# Reading the interface of a minibinder and an ABM domain-containing protein

The starting design is a helical minibinder of 93 residues, set against a bacterial ABM domain-containing protein.

Starting design: QNFSTPSEAIQYFVERKDYDALRKLKEILRGRIKNKEIAAFAVTLFDIFLILGEEIEKAEKAGKKDQDYYDLKAAREEHGNKLVNYARDYIDN

Target: MIVRTWRCQALADRADAYHAYLTGTVFRSLDDIDGHRGAYLLRRDLDGESAGQVEFQAITFWDSVEAIKQYAGEEIGVAVVKPEAKAMLSDFDRFVHHYTLIHDTVRDGGGSFHPPL

Predicted complex (target, then binder):
Amino acid sequence: MIVRTWRCQALADRADAYHAYLTGTVFRSLDDIDGHRGAYLLRRDLDGESAGQVEFQAITFWDSVEAIKQYAGEEIGVAVVKPEAKAMLSDFDRFVHHYTLIHDTVRDGGGSFHPPL
Amino acid sequence: QNFSTPSEAIQYFVERKDYDALRKLKEILRGRIKNKEIAAFAVTLFDIFLILGEEIEKAEKAGKKDQDYYDLKAAREEHGNKLVNYARDYIDN
Repeated sequence: MIVRTWRCQALADRADAYHAYLTGTVFRSLDDIDGHRGAYLLRRDLDGESAGQVEFQAITFWDSVEAIKQYAGEEIGVAVVKPEAKAMLSDFDRFVHHYTLIHDTVRDGGGSFHPPL
Repeated sequence: QNFSTPSEAIQYFVERKDYDALRKLKEILRGRIKNKEIAAFAVTLFDIFLILGEEIEKAEKAGKKDQDYYDLKAAREEHGNKLVNYARDYIDN
């Protein structure tokens, strides 16, 4: 299992539009890809110099790099951000990170008690 | 002006870049479309077109006609077509 992560930041008055765009277009298209296993979208409101902006973290789950390439193309580690997405974003990561999933208690349903060793 | 269908009204205002008319039409259709999923996605497509229009106007006011500006204009054309086609396929009936 491969976990693909990408961070971006939306203008506050565009955060809901970006959420709707991402889930209604991008994430919906992933459901049609063999080897795509799910997605999370995380949100937090920023403060300090970035007050009034919203950070998003997209987290997607994949069986293989070949499955990811069907979505992202050959250069899976380089973010391709469409102009409509850029219009809603104040910042975004230029690179996409991929992790091997080595432990998972969330997707397994959890609930087993394991006393300390 | 009288329009036979939502898609005809949308096309008319998209071609003219009449963003104020499109904002009003968006709210009218949000309230009239019974299928909540269709209404939500229609609103998303309206918002994308309107946001692209806003960024294009900002760039024009600032005199910034670089490659990003022309990419925004191409995206606005693409999303205007998507909005009209969606209305034709899912809203007009």

The binder's third helix makes most of the contacts. Its Phe41 rests on target Gly24 and Thr25, Thr44 on target Ala20 and Tyr21, and Ile48 on target Tyr21 and Glu84. Further along, Ile51 meets target Arg14, Ala87 and Met88, and Leu52 lies against target Glu84. Binder Glu54 and Glu55 form salt bridges with Arg14, a loop residue in an otherwise helical target site.

From the binder's fourth helix, Asp71 and Ala75 touch target Pro83, while His79 contacts target Glu84 and hydrogen-bonds to it. All structures and binding outcomes here are computed, and none is measured. Each variant is compared with the baseline, the best design up to that point.

## 1. K58N

Problem: How would you characterise the impact of K58N, in the binder's third helix, on the bound state?

Solution: The bound state is predicted to be essentially unaltered. Lys58 holds a positive charge near target Arg14, whereas asparagine makes no lasting contact. Binder Ile48 also loses its contact with target Glu84. Removing the like charge brings no evident net benefit, so the starting design remains the baseline.

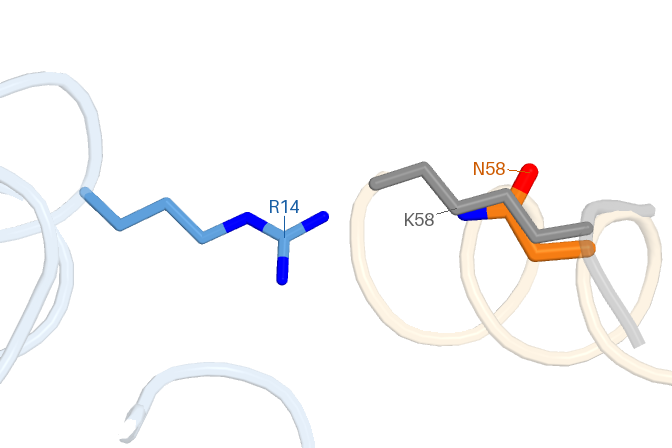
K58N beside target Arg14, with the old side chain in gray, the new one in orange and the target in blue. In every panel, a dashed line is a polar contact in that particular model; the text follows the consensus of the predictions, so the two can differ.

## 2. A75S

Problem: Does A75S, in the binder's fourth helix, confer improved recognition of the target?

Solution: Yes, predicted recognition improves. Serine keeps alanine's contact with target Pro83 and adds a hydrogen bond to target Glu84. That glutamate meanwhile loses its hydrogen bond with binder His79 and its contact with binder Ile48. A small hydroxyl donor beside the carboxylate seems to outweigh those losses. A75S is carried forward.

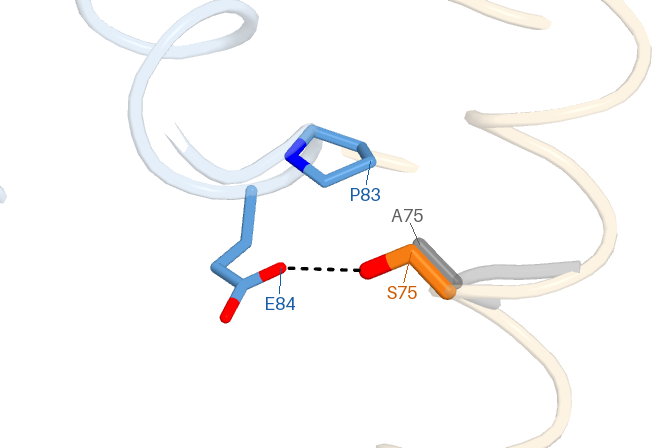
A75S with target Pro83 and Glu84.

## 3. S75N

Problem: Would S75N, at the same position, disrupt binding to the target?

Solution: Yes, predicted binding is severely disrupted. Ser75 touches target Pro83 and bonds to Glu84, but the asparagine variant cannot be placed reliably on the target. Asparagine can also donate hydrogen bonds, so its size is the likelier trouble in a spot that accepts alanine and serine. Ser75 stays.

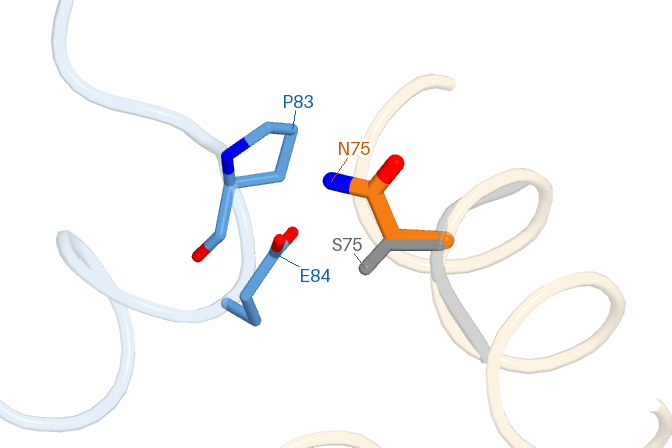
S75N laid onto the baseline's pose, with target Pro83 and Glu84.

## 4. Q11E

Problem: Would Q11E, in the binder's first helix, be a gain or a loss for binding to the target?

Solution: Neither one, according to the prediction. Neither glutamine nor glutamate keeps up a contact with the target, so the added negative charge has no obvious partner there. The swap is not kept.

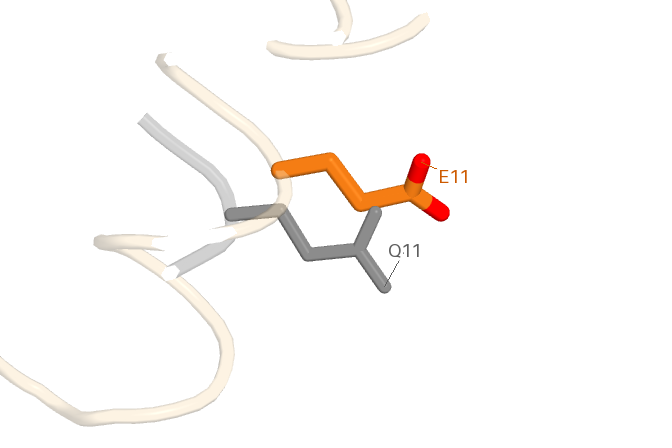
Q11E, with no target residue close enough to be drawn.

## 5. D68N

Problem: What is the impact of D68N, in the binder's fourth helix, on the bound state?

Solution: The modelled bound state is about as stable as before. Asp68 only grazes target Lys86, and neutral asparagine has no persistent contact. Opposite charges can attract, but this glancing encounter appears to contribute little. The baseline keeps Asp68.

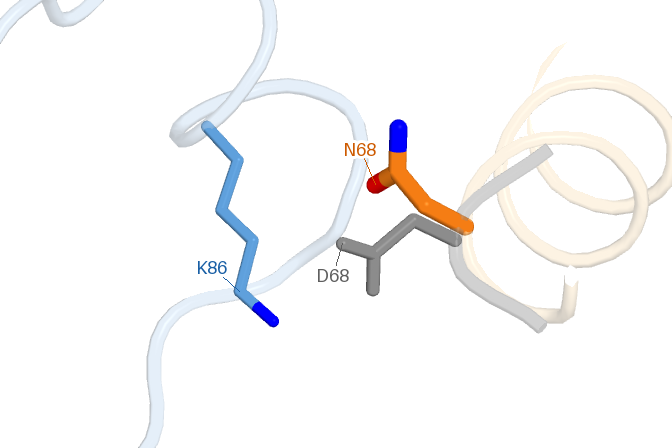
D68N with target Lys86.

## 6. L52K

Problem: Does L52K, in the binder's third helix, confer improved recognition of the target?

Solution: No, predicted recognition worsens sharply. Leu52 lies against target Glu84, and with lysine no dependable bound arrangement emerges. A nearby glutamate might seem to invite a positive charge, but glutamate also has methylene groups that can support nonpolar packing. Lysine probably fits that role poorly. Leu52 is retained.

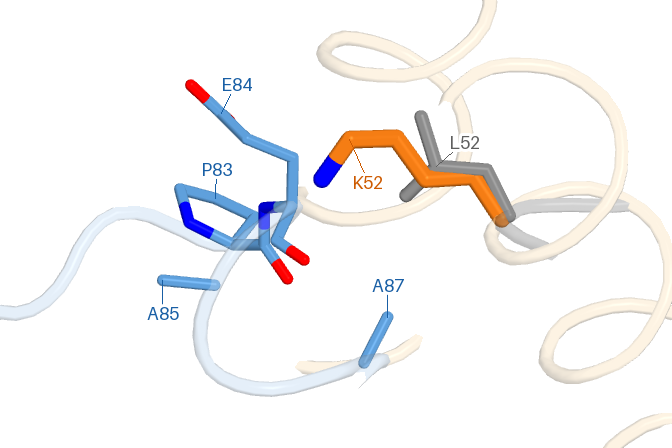
L52K laid onto the baseline's pose, with target Pro83, Glu84, Ala85 and Ala87.

## 7. L52I

Problem: Would L52I disrupt binding to the target?

Solution: Yes, binding is predicted to weaken, though less than with lysine. Isoleucine touches target Glu84 just as leucine does, so the contacts alone do not explain the result. The two are equal in size but branch at different carbons, which suggests that shape matters as well as nonpolar character. The baseline stands.

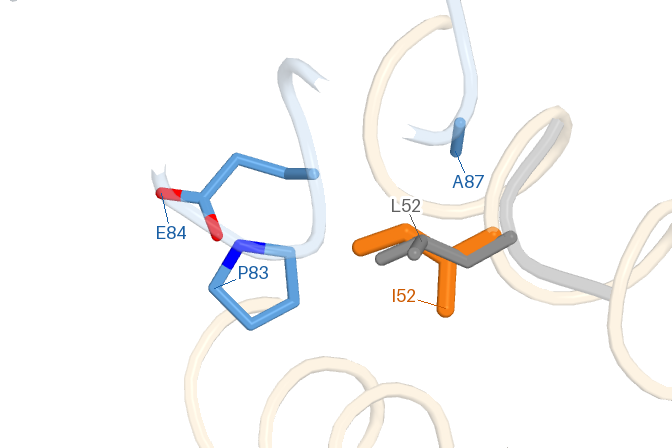
L52I with target Pro83, Glu84 and Ala87.

## 8. K65Y

Problem: Would K65Y, in a binder loop, be a gain or a loss for binding to the target?

Solution: Neither is predicted. Lys65 has no regular partner on the target, and tyrosine finds none either. An aromatic ring presumably offers little without a surface to rest on. The swap is set aside.

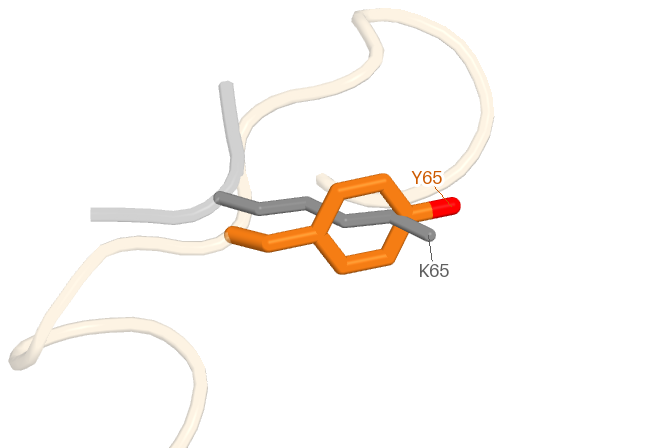
K65Y, with no target residue near enough to appear.

## 9. D71E

Problem: How would you characterise the impact of D71E, in the binder's fourth helix, on the bound state?

Solution: The computed stability of the bound state is much the same. Aspartate and glutamate both lean on target Pro83, and the extra methylene group reaches no new partner. Either acid seems acceptable, and Asp71 remains.

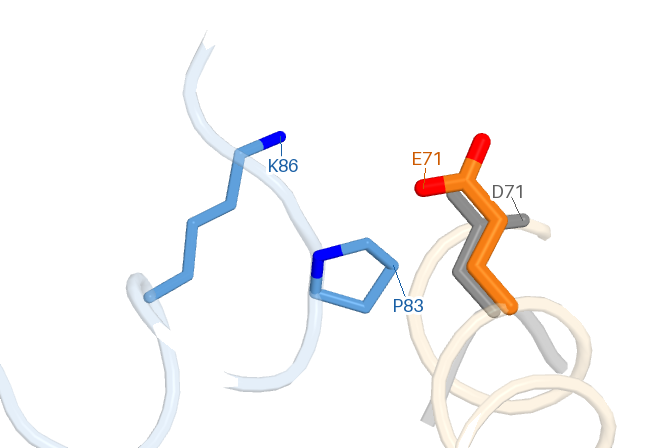
D71E with target Pro83 and Lys86.

## 10. H79W

Problem: Does H79W, in the binder's fourth helix, confer improved recognition of the target?

Solution: Yes, recognition is predicted to improve. In the baseline, His79 touches only target Glu84. Tryptophan keeps that contact, hydrogen-bonds to the same residue and extends to target Tyr21 and Thr25. The indole plausibly suits this mixed surface by combining a broad packing face with an NH donor. H79W joins A75S in the baseline.

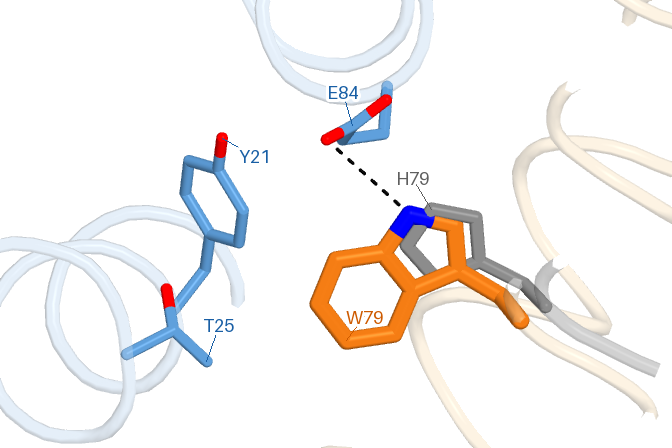
H79W with target Tyr21, Thr25 and Glu84.

## 11. I48T

Problem: Would I48T, in the binder's third helix, disrupt binding to the target?

Solution: No, it enhances predicted binding. Ile48 rests on target Tyr21, whereas threonine sits against target Glu84 and Met88. A smaller, more polar side chain may fit better beside the glutamate, although no new hydrogen bond appears. The swap is tested only with Ser75 and Trp79 in the binder, so its benefit could depend on them. I48T is carried forward.

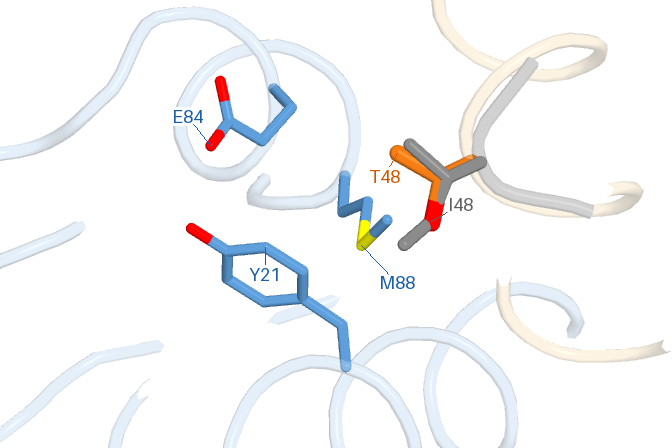
I48T with target Tyr21, Glu84 and Met88.

## 12. E55D

Problem: Would E55D, in the binder's third helix, be a gain or a loss for binding to the target?

Solution: A predicted loss. Glu55 forms a salt bridge with target Arg14 and also nestles against both Arg14 and Ala87. The shorter aspartate preserves the bridge but gives up the packing, which suggests that charge is only part of glutamate's contribution. Glu55 stays.

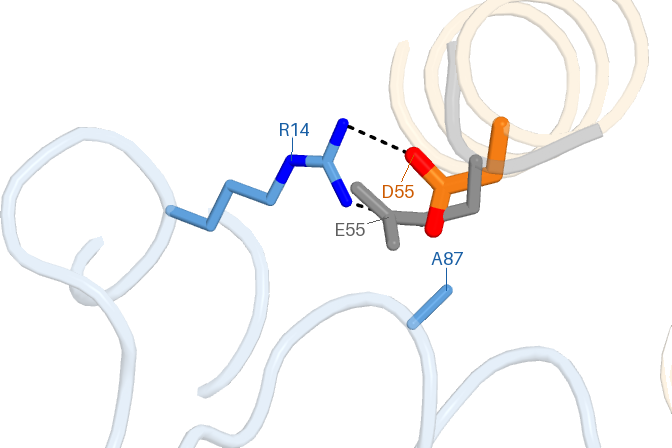
E55D with target Arg14 and Ala87.

## 13. E54D

Problem: What is the impact of E54D, one position earlier in the binder, on the bound state?

Solution: The bound state is expected to be about equally stable. Both acids form a salt bridge with target Arg14. Unlike its neighbour, Glu54 has no packing contact to lose, which may be why it tolerates shortening. The baseline is unchanged.

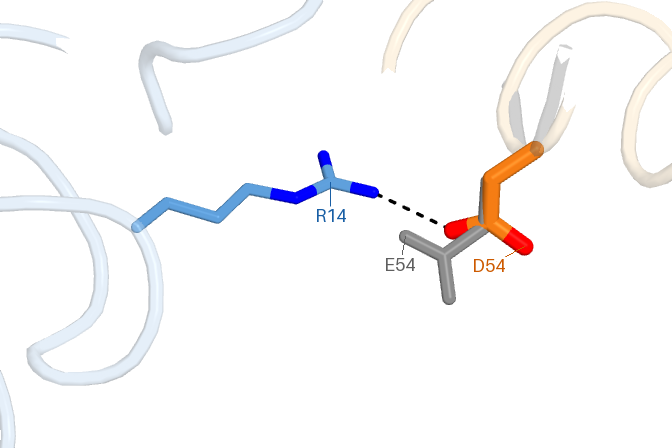
E54D with target Arg14.

## 14. E55K

Problem: Does E55K confer improved recognition of the target?

Solution: No, modelled recognition worsens. Lysine still reaches target Ala87 but loses both the salt bridge and the packing with target Arg14. Binder Lys58 also ceases to sit near that arginine, without rescuing the variant. Together with E55D, this suggests that the position needs both length and negative charge. Glu55 is kept.

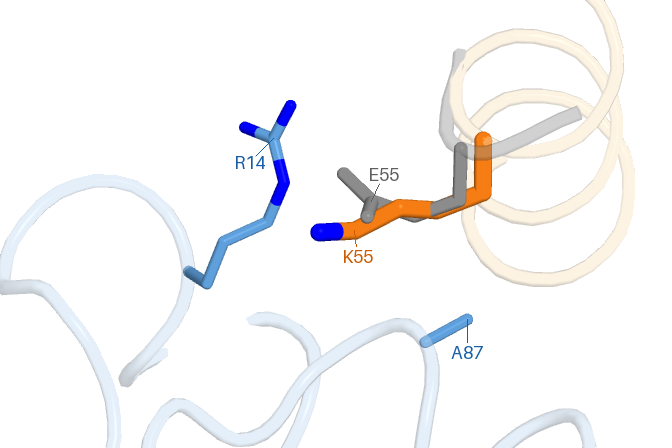
E55K with target Arg14 and Ala87.

## 15. L52Y

Problem: Would L52Y, in the binder's third helix, disrupt binding to the target?

Solution: Yes, computed binding is badly disrupted. Leucine fits against target Glu84, but the tyrosine variant yields no trustworthy placement from which to read contacts. Its large, rigid ring may be too much for the space that leucine occupies. The swap is dropped.

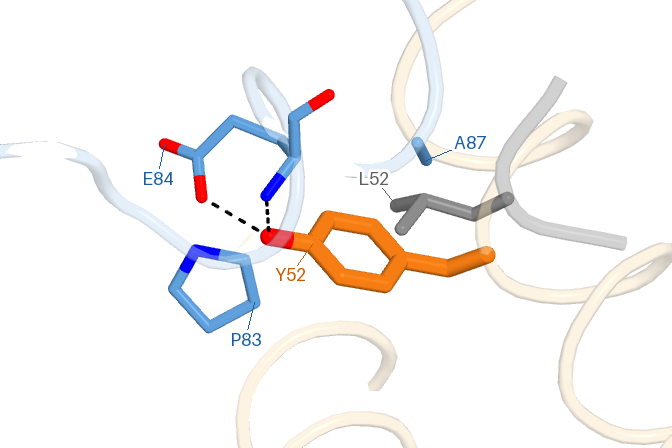
L52Y with target Pro83, Glu84 and Ala87.

## 16. L52R

Problem: Would L52R be a gain or a loss for binding to the target?

Solution: A large predicted loss. Arginine could in principle pair with target Glu84, which leucine touches, yet the variant settles into no convincing complex. Taken with lysine, tyrosine and isoleucine, this points to a snug site suited to leucine's shape and nonpolar surface. Leu52 remains.

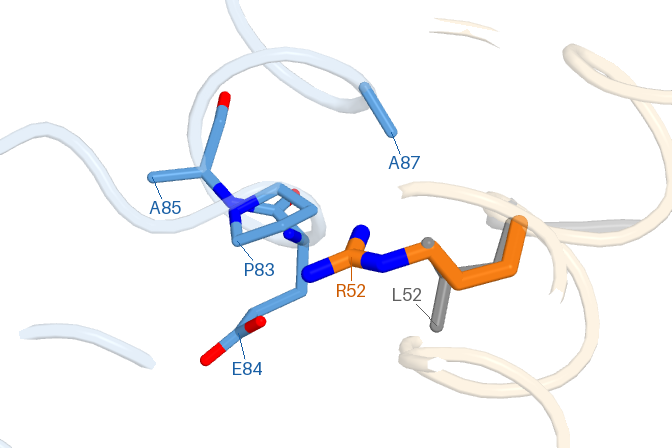
L52R laid onto the baseline's pose, with target Pro83, Glu84, Ala85 and Ala87.

## The resulting design and what the target wants

The best design carries A75S, H79W and I48T. It is predicted to bind far better than the starting design, and its interface is modelled with confidence.

Final design: QNFSTPSEAIQYFVERKDYDALRKLKEILRGRIKNKEIAAFAVTLFDTFLILGEEIEKAEKAGKKDQDYYDLKASREEWGNKLVNYARDYIDN

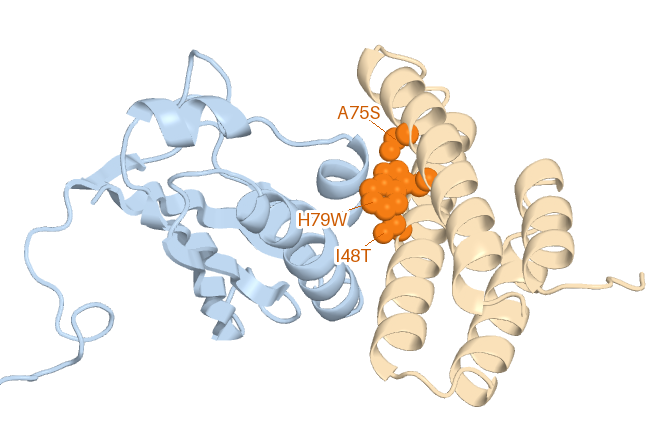
The whole final complex, with the target in pale blue, the binder in pale orange and binder Thr48, Ser75 and Trp79 as orange spheres.

The predictions favor a binder whose third and fourth helices surround target Glu84 with uncharged side chains of well-matched size. That means threonine at binder position 48, leucine at 52, a small hydrogen-bond donor like serine at 75, and a broad aromatic donor like tryptophan at 79, which also reaches target Tyr21 and Thr25.

Near target Arg14, they favor glutamate at binder position 55, for its charge and its packing, and accept either acid at 54. Binder Phe41, Thr44 and Ile51 supply packing in both the starting and final designs, but their preferences are untested. The swaps tried at binder positions 11, 58, 65, 68 and 71 make little predicted difference.

The predictions weigh most heavily against lysine, arginine or tyrosine at position 52 and asparagine at 75. They also discourage isoleucine at 52, and shortening binder Glu55 or reversing its charge.